Biochemist: The target is a THAP4-like heme-binding beta-barrel domain-containing protein from Pseudomonadota, with this sequence: MFTLDQFRQLAFLQGRWTGDGPDGTPFFEEYAFVDASTLRSTRYADARFAEATDSSTVAFADGIVTSTWNGFSWRASAIGADAAAFEPVEAPSAFSWSRGPDDTLEVVQRWSDDQGRPQQYTLVLRRIRD

The starting binder is a nanobody, numbered sequentially along its chain: EVQLQESGGGLVQAGGSLRLSCAASGSISSYIAVGWYRQAPGKQREVVAVISSDGKTLYVDSVKGRFTISRDNAKNTVYLQMNSLKPEDTAVYYCNVQGFLLGVGSEWGKGTLVTVSS

A model of the two together, with the target as the first chain:
């Protein structure tokens, strides 16, 4: 079980970020607390951060931290000041965040293929400074 | 770079069935999952069904028991069997290889229109 203070250690995520997807197409994402117990992830169309195209939430309730996106869900298994890990509840993969060098953020997704072999994909995000 | 082409849409009466296909130009096994999404006029695009690389399936509540997602890895093709169709299922249906919190790098194709008449 987590405390609210442990949940708020997700503050390392706050800000605006950009990265390149598997095909080299850039994406733009913002993490922000919308209240004391909710962190919102908002995907934007471009670097102007003006048109939101998707969103998800990470919420604290009753010692449990849950990430949700369009009816899919994950539960946190670890939260610290520079990393967090989530296991699937109703989702095809686990994921994690961790701070990397030079003000980067690593996002890893892990799953099993059709033969049970572990797979992963790592995405590196770079902070956009105002 | 994987390109996706949707097919199988059309006009069907309520209670009817359609089978959608999504053909990929290359291997999709490096992606977390493949999914079907839909966008009705005036609404945001929403997830419908997802199948992971290990075969696990997830469905939005409104289609559970009526829709079945499946994949044929040898053909790099994903299917959506839609049964007991309702007028509220009317939408453009899109295939996407990543549609989760970190689903990046996918382009949305033109989609395939499904129209369900009452």
């Amino acid at each position: 079980m987590f405390t609210l203070d442990q949940f708020r250690q997700l503050a390392f995520l706050q800000g605006r970020w950009t990265g390149d997807g598997p095909d080299g197409t850039p994406f733009f994402e913002e993490y922000a607390f919308v209240d004391a117990s909710t962190l919102r992830s908002t995907r934007y169309a471009d670097a102007r951060f003006a048109e939101a195209t998707d969103s998800s939430t990470v919420a604290f309730a009753d010692g449990i931290v849950t990430s949700t996106w369009n009816g899919f869900s994950w539960r946190a298994s670890a939260i610290g000041a520079d990393a967090a890990a989530f296991e699937p509840v109703e989702a095809p993969s686990a994921f994690s965040w961790s701070r990397g060098p030079d003000d980067t953020l690593e996002v890893v997704q892990r799953w099993s293929d059709d033969q049970g072999r572990p797979q992963q994909y790592t995405l590196v995000l770079r902070r956009i400074r105002d | 770079e994987v390109q996706l082409q949707e097919s199988g849409g059309g006009l069907v009466q309520a209670g009817g069935s359609l089978r959608l296909s999504c053909a990929a130009s290359g291997s999709i096994s490096s992606y977390i999952a493949v999914g079907w999404y839909r966008q009705a006029p005036g609404k945001q695009r929403e997830v419908v069904a997802v199948i992971s690389s290990d075969g696990k399936t997830l469905y939005v509540d409104s289609v559970k028991g009526r829709f079945t997602i499946s994949r044929d890895n040898a053909k790099n093709t994903v299917y959506l069997q839609m049964n007991s169709l309702k007028p509220e299922d009317t939408a453009v249906y899109y295939c996407n290889v990543q549609g989760f919190l970190l689903g990046v790098g996918s382009e949305w194709g033109k989609g395939t229109l499904v129209t369900v008449s009452s």

What is the site like?

Structural biologist: It is mostly strands, where the target's aromatic F27, W69, W74, F95 and Y121 mix with polar E29, R43, S56 and Q109. Target loops contribute P22, D23, P92 and D114. All the structures and outcomes here are computed predictions, with no experimental check.

Biochemist: Each trial is compared with the baseline, the best design so far. What comes of S30G in CDR1, V50I in CDR2 and F100G in CDR3?

Structural biologist: Predicted affinity is lower. Neither this variant nor the start can be placed reliably on the target, so contacts offer no explanation. The glycines remove an aromatic ring and may make the loops too flexible.

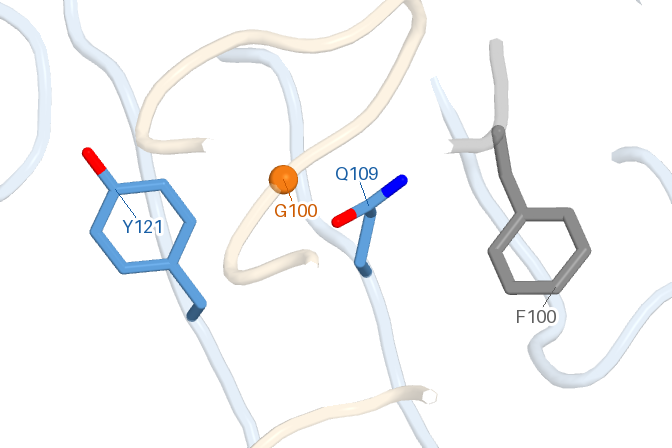
F100G is shown near target Q109 and Y121, with the old binder laid onto the new pose, the old side chain gray, the new residue orange and target residues blue. Here and below, any dashes link polar atoms that lie close in one sampled model; the text counts only contacts that most of the models share.

Biochemist: And D54F in CDR2 with F100Y?

Structural biologist: The pair is predicted to be tolerated, with no gain. An acid becomes a hydrophobic ring and the ring at 100 acquires a hydroxyl, but the binding mode remains uncertain.

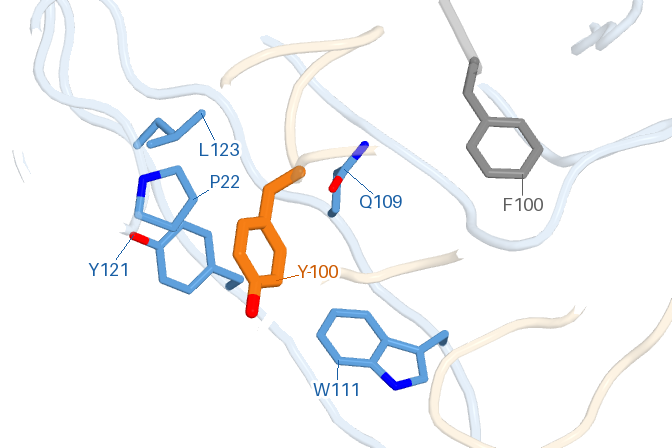
F100Y appears among target P22, W111 and Y121, with the old binder overlaid on the new pose.

Biochemist: What about S30F, V50I and L102F, one in each CDR?

Structural biologist: Predicted affinity is about the same. All three add hydrophobic bulk, yet no dependable arrangement on the target emerges, and none is kept.

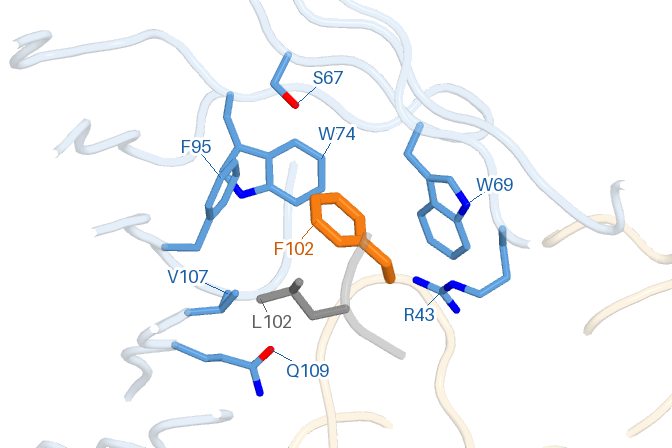
L102F is drawn with target R43, W69, W74 and F95.

Biochemist: How do S29A and I32L in CDR1 fare alongside L58V in CDR2?

Structural biologist: They are expected neither to help nor to hurt. These are mild substitutions, removing a hydroxyl, moving a branch and shortening a side chain, and the nanobody's position stays unresolved.

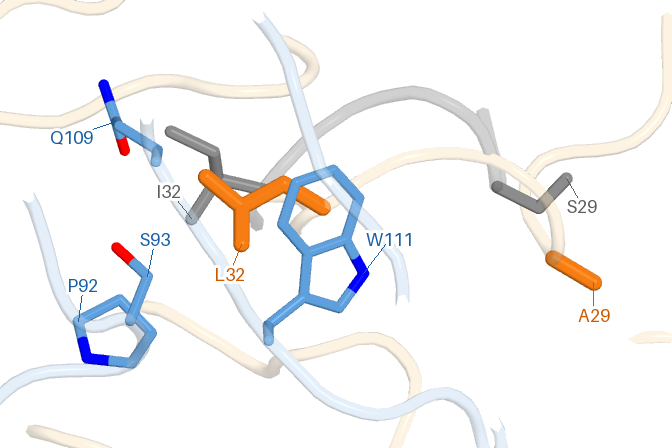
I32L and S29A are shown with target P92, S93, Q109 and W111.

Biochemist: Then D54N with G103V in CDR3?

Structural biologist: By the model, it is about as likely to bind as the baseline. It does have a defined position: the neutral N54 lies against target S112, D113 and D114, while V103 meets the hydrophobic P22 and L123. Removing a negative charge beside target aspartates seems reasonable, but these contacts bring no overall gain, so the start remains the baseline.

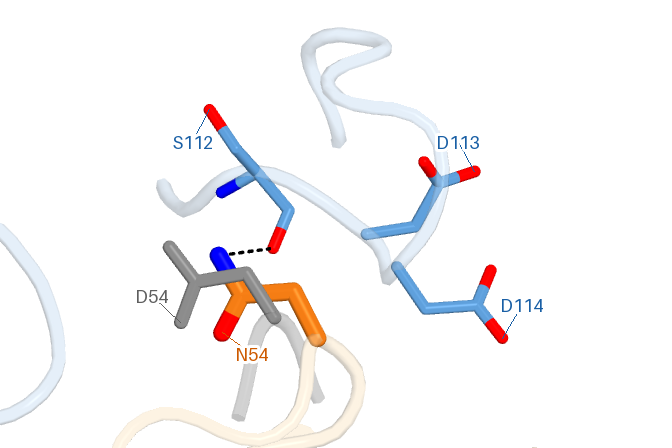
D54N is shown beside target S112, D113 and D114.

Biochemist: What happens with S29G, S53R in CDR2 and F100Q?

Structural biologist: That is expected to be a weaker binder. It adds flexibility to CDR1, puts a long cation in CDR2 and replaces the CDR3 ring with an amide. Without a trustworthy complex, I cannot say which matters.

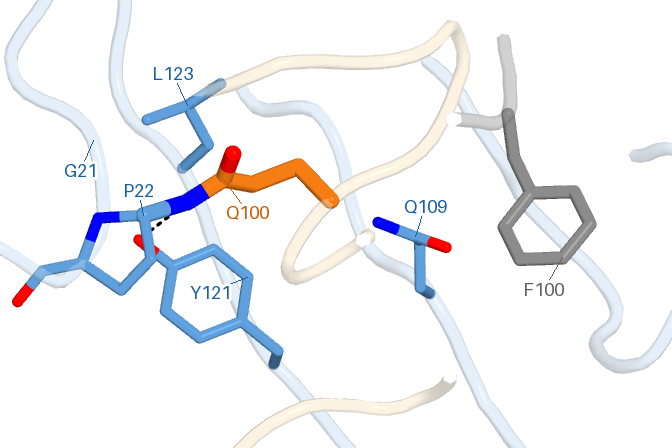
F100Q is shown near target P22, Y121 and L123, with the old binder superposed on the new pose.

Biochemist: And L58Y, F100Y and V104D?

Structural biologist: Together they are expected to hurt, again with no reliable contacts to inspect. F100Y is tolerated alongside D54F, so suspicion falls on the larger ring at 58 or the new acid in CDR3, though neither is isolated.

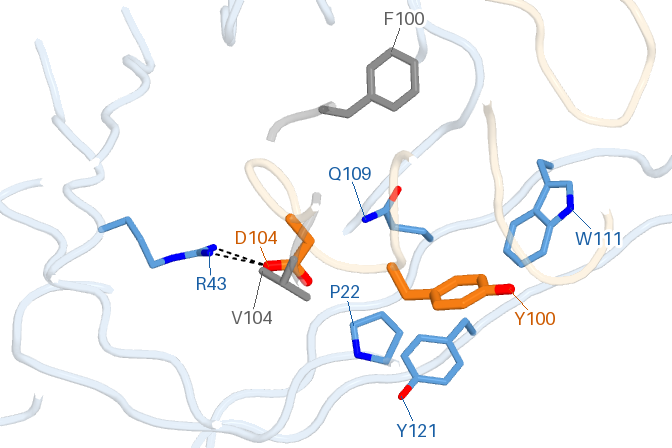
F100Y and V104D appear with target P22, R43 and Y121, the old binder laid onto the new pose.

Biochemist: What does S53K with F100M do?

Structural biologist: It makes the nanobody less likely to bind, by the model. Like the trial with S53R and F100Q, it combines a long positive side chain at 53 with loss of the ring at 100. Either could be responsible, and the placement is too uncertain to tell.

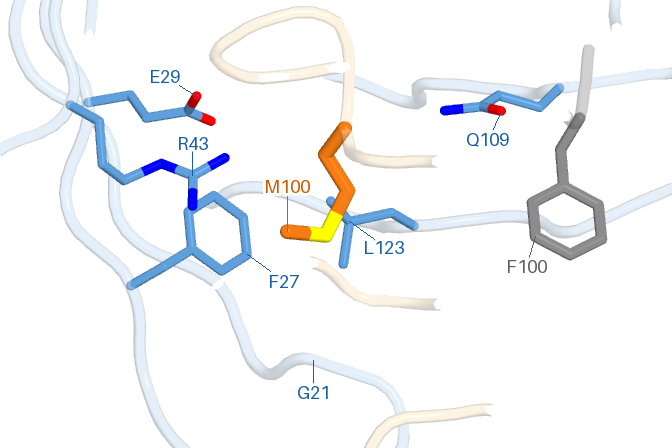
F100M is drawn with target F27, E29, R43 and L123, the old binder overlaid on the new pose.

Biochemist: How about S52A and S53A in CDR2, plus V104I?

Structural biologist: Predicted affinity is higher, and this becomes the baseline. The previously unplaced nanobody now has a defined interface. Its A52 rests on target P92, A53 makes a backbone-to-backbone hydrogen bond with D114, and I104 packs against F27, R43 and L123. Small nonpolar side chains may let CDR2 approach the target loops while isoleucine fills more space over the strands, but the credit belongs to the set.

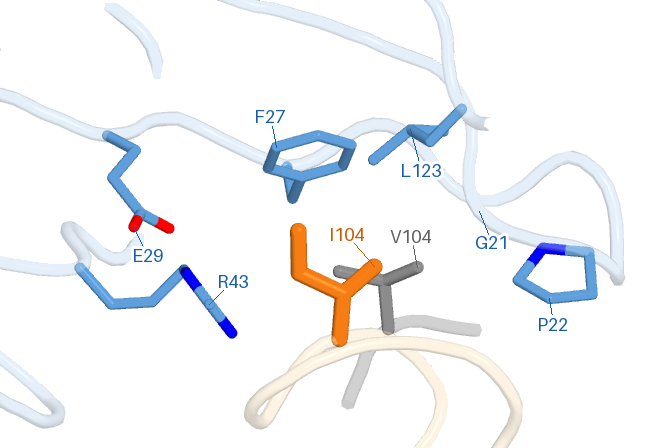
V104I is shown among target F27, R43 and L123.

Biochemist: From there, what do Y31D and A33N in CDR1 do?

Structural biologist: They are predicted to be damaging. In the baseline, the binder's Y31 has no lasting target contact, while A33 touches P92. With the substitutions, the interface is no longer well defined. A larger polar group may suit that proline poorly, although the new acid could also contribute.

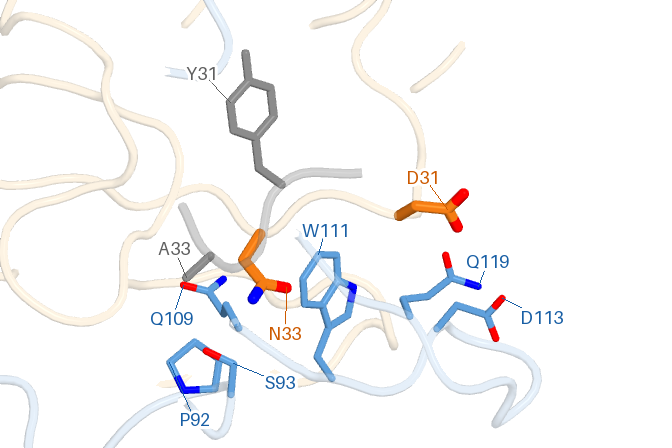
A33N and Y31D appear with target P92, W111 and D113.

Biochemist: And F100N with G103D, both in CDR3?

Structural biologist: Predicted affinity hardly changes, so the baseline stays. The binder's F100 lies against target P22, W111 and Y121; N100 keeps Y121 and forms a backbone hydrogen bond to Q109. D103 finds no steady partner, and the backbone hydrogen bonds from binder positions 102 and 103 to target R43 disappear. The new bond may offset some losses, but the contacts do not fully explain the even result.

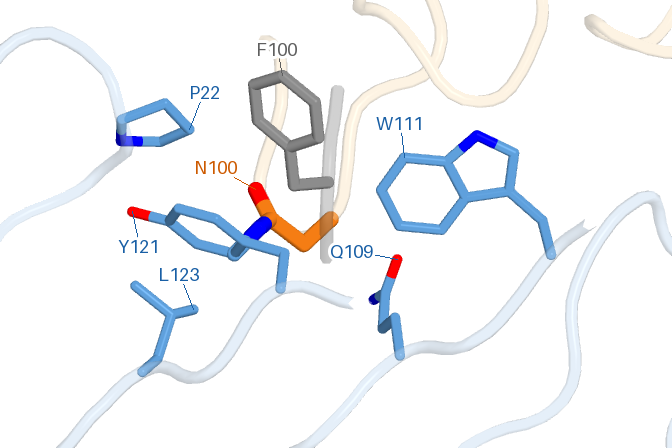
F100N is drawn with target P22, Q109, W111 and Y121.

Biochemist: What about L102K alone?

Structural biologist: It is expected to be a much stronger binder, and K102 is carried forward. The leucine packs against target W74 and makes a backbone hydrogen bond to R43. Lysine retains both, adds packing with S56, W69 and F95, and hydrogen-bonds to S56 and S67. Elsewhere, binder V47 leaves target G71, Q98 leaves W69, and G103 loses its bond to R43.

The likely explanation is that this patch suits both parts of lysine: its hydrocarbon stem lies along aromatic rings while its amine reaches serine hydroxyls. Neither leucine nor the earlier phenylalanine offers that polar tip.

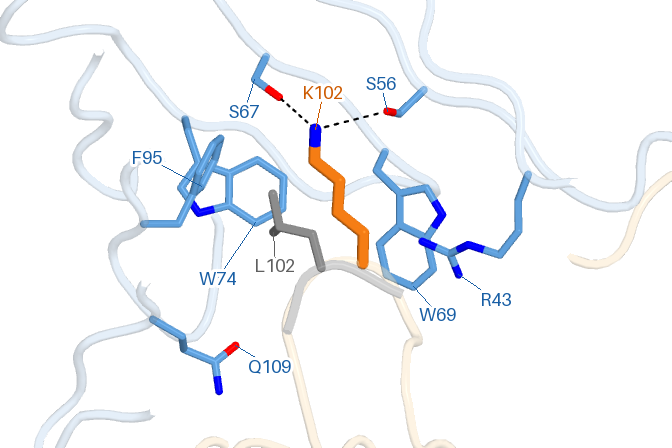
L102K is shown among target R43, S56, S67, W69, W74 and F95.

Biochemist: How do L58T in CDR2 and G105R in CDR3 compare with that?

Structural biologist: Predicted affinity is far lower. The binder's L58 covers target F72, E90 and A91, whereas the smaller, more polar threonine reaches only F72. G105 grazes target P22, and R105 has no consistent partner. Binder V47 and A53 gain contacts with N70 and D113, but F100 loses packing with V107, L101 with F95, and K102 with S56. That suggests a disturbance across CDR3, which either substitution could cause.

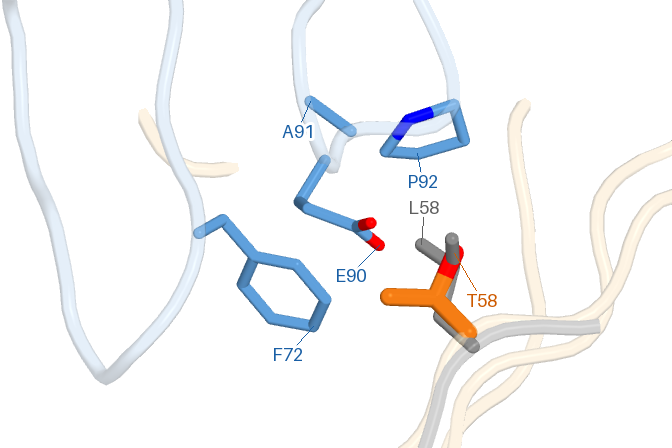
L58T appears beside target F72, E90, A91 and P92.

Biochemist: What follows from A33Y, F100L and G103S?

Structural biologist: They are predicted to be severely damaging. Y33 still touches target P92, as alanine does. L100 keeps P22, Y121 and L123 but lacks phenylalanine's contacts with V107 and Q109. Where G103 only brushes R43 and W69, S103 hydrogen-bonds to the target's D54. Binder I104 also comes away from F27 and R43. Lost CDR3 packing may outweigh both the new bond and the separation of binder E107 from the like-charged target D23.

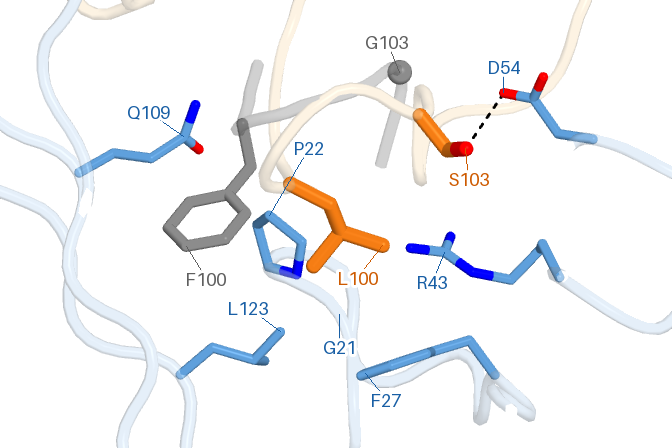
F100L and G103S are shown with target P22, R43, D54, Q109 and L123.

Biochemist: And L58I with L101R in CDR3?

Structural biologist: This pair is expected to help, and both join the baseline. I58 keeps leucine's contacts with target F72, E90 and A91 and adds P92. R101 preserves the packing against W74 and F95 and the backbone hydrogen bond to Q109. Arginine can interact favorably with aromatic faces, although its contribution is not isolated here.

Other binder residues adjust too. K102 gains a salt bridge to target E29 while giving up its S67 bond and its packing with S56 and W74. V47 gains contact with F72 and a backbone hydrogen bond to N70. The benefit may therefore be partly indirect.

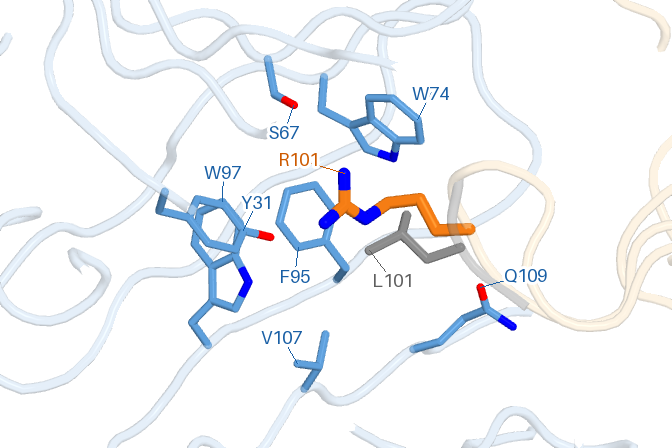
L101R is drawn with target W74, F95, W97 and Q109.

Biochemist: What does G105R do by itself?

Structural biologist: The design is far less likely to bind, by the model, so glycine stays. G105 only skims target P22 and D23, while arginine packs against D23 and forms a salt bridge with it. However, binder I104 trades R43 for P22, V47 loses its bond to N70, and K102's charge is no longer near R43. These contacts alone hardly explain so large a drop. My inference, consistent with both G105R trials, is that CDR3 needs glycine's small size or backbone freedom here.

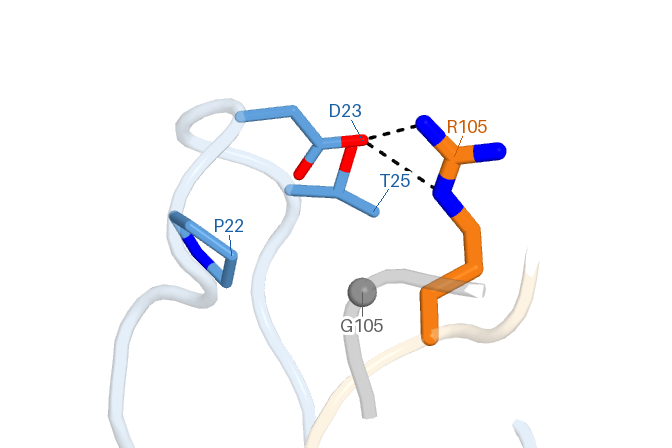
G105R is shown near target P22, D23 and T25.

Biochemist: What about V34A in CDR1, K56R in CDR2 and S106D in CDR3?

Structural biologist: They are predicted to be advantageous, and all are kept. The binder's K56 hydrogen-bonds to the backbone of target A91; R56 reaches both A91 and P92, plausibly because its broad guanidinium can span neighboring carbonyls. Positions 34 and 106 have no persistent target contact before or after, but could affect loop shape. The gain comes despite binder V47 and I58 losing contact with F72, and V47 losing its bond to N70.

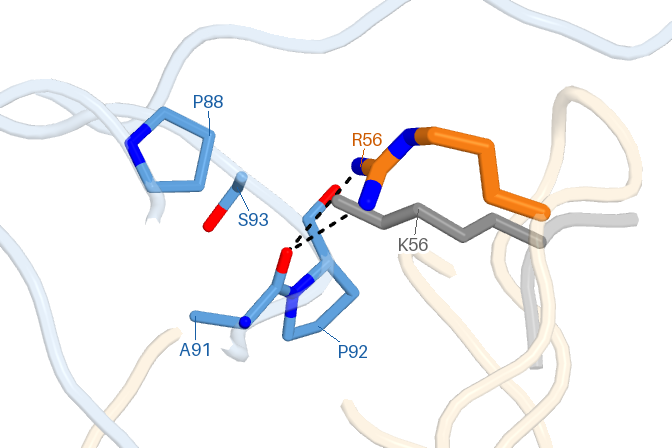
K56R appears with target A91, P92 and S93.

Biochemist: Which design comes out best overall?

Structural biologist: The one carrying V34A, S52A, S53A, K56R, L58I, L101R, L102K, V104I and S106D. Its predicted affinity is far higher than the start's, and its interface is confidently modelled. Its sequence is: EVQLQESGGGLVQAGGSLRLSCAASGSISSYIAAGWYRQAPGKQREVVAVIAADGRTIYVDSVKGRFTISRDNAKNTVYLQMNSLKPEDTAVYYCNVQGFRKGIGDEWGKGTLVTVSS

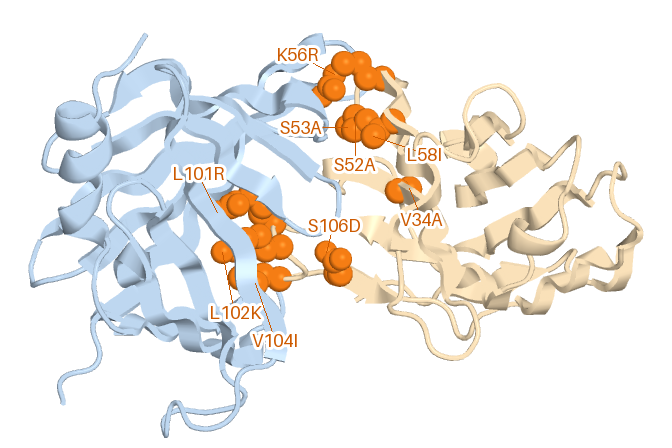
The whole final complex shows the target in pale blue and the binder in pale orange, with side chains that differ from the start as orange spheres.

Biochemist: So what does this target want from a binder?

Structural biologist: The predictions favor a CDR3 that combines hydrophobic packing with well-placed polar groups. The clearest evidence is for lysine at 102, which ends up against target W69 while reaching E29, S41 and S56. Around it, the favored design has an aromatic ring at 100 against P22, Y121 and L123, a long side chain at 101 along W74 and F95, and a branched hydrophobe at 104 on F27 and R43.

At the target loops, the predictions favor small binder residues at 33, 52 and 53 near P92 and D114, a hydrogen-bond donor at 56, and an aliphatic side chain at 58. These preferences are less certain because they come from combined substitutions.

Above all, the predictions argue against replacing the binder's G105 with arginine, even when it gains a salt bridge. More tentatively, they discourage making CDR1 more polar at 31 and 33, or adding a polar contact at the expense of packing across CDR3.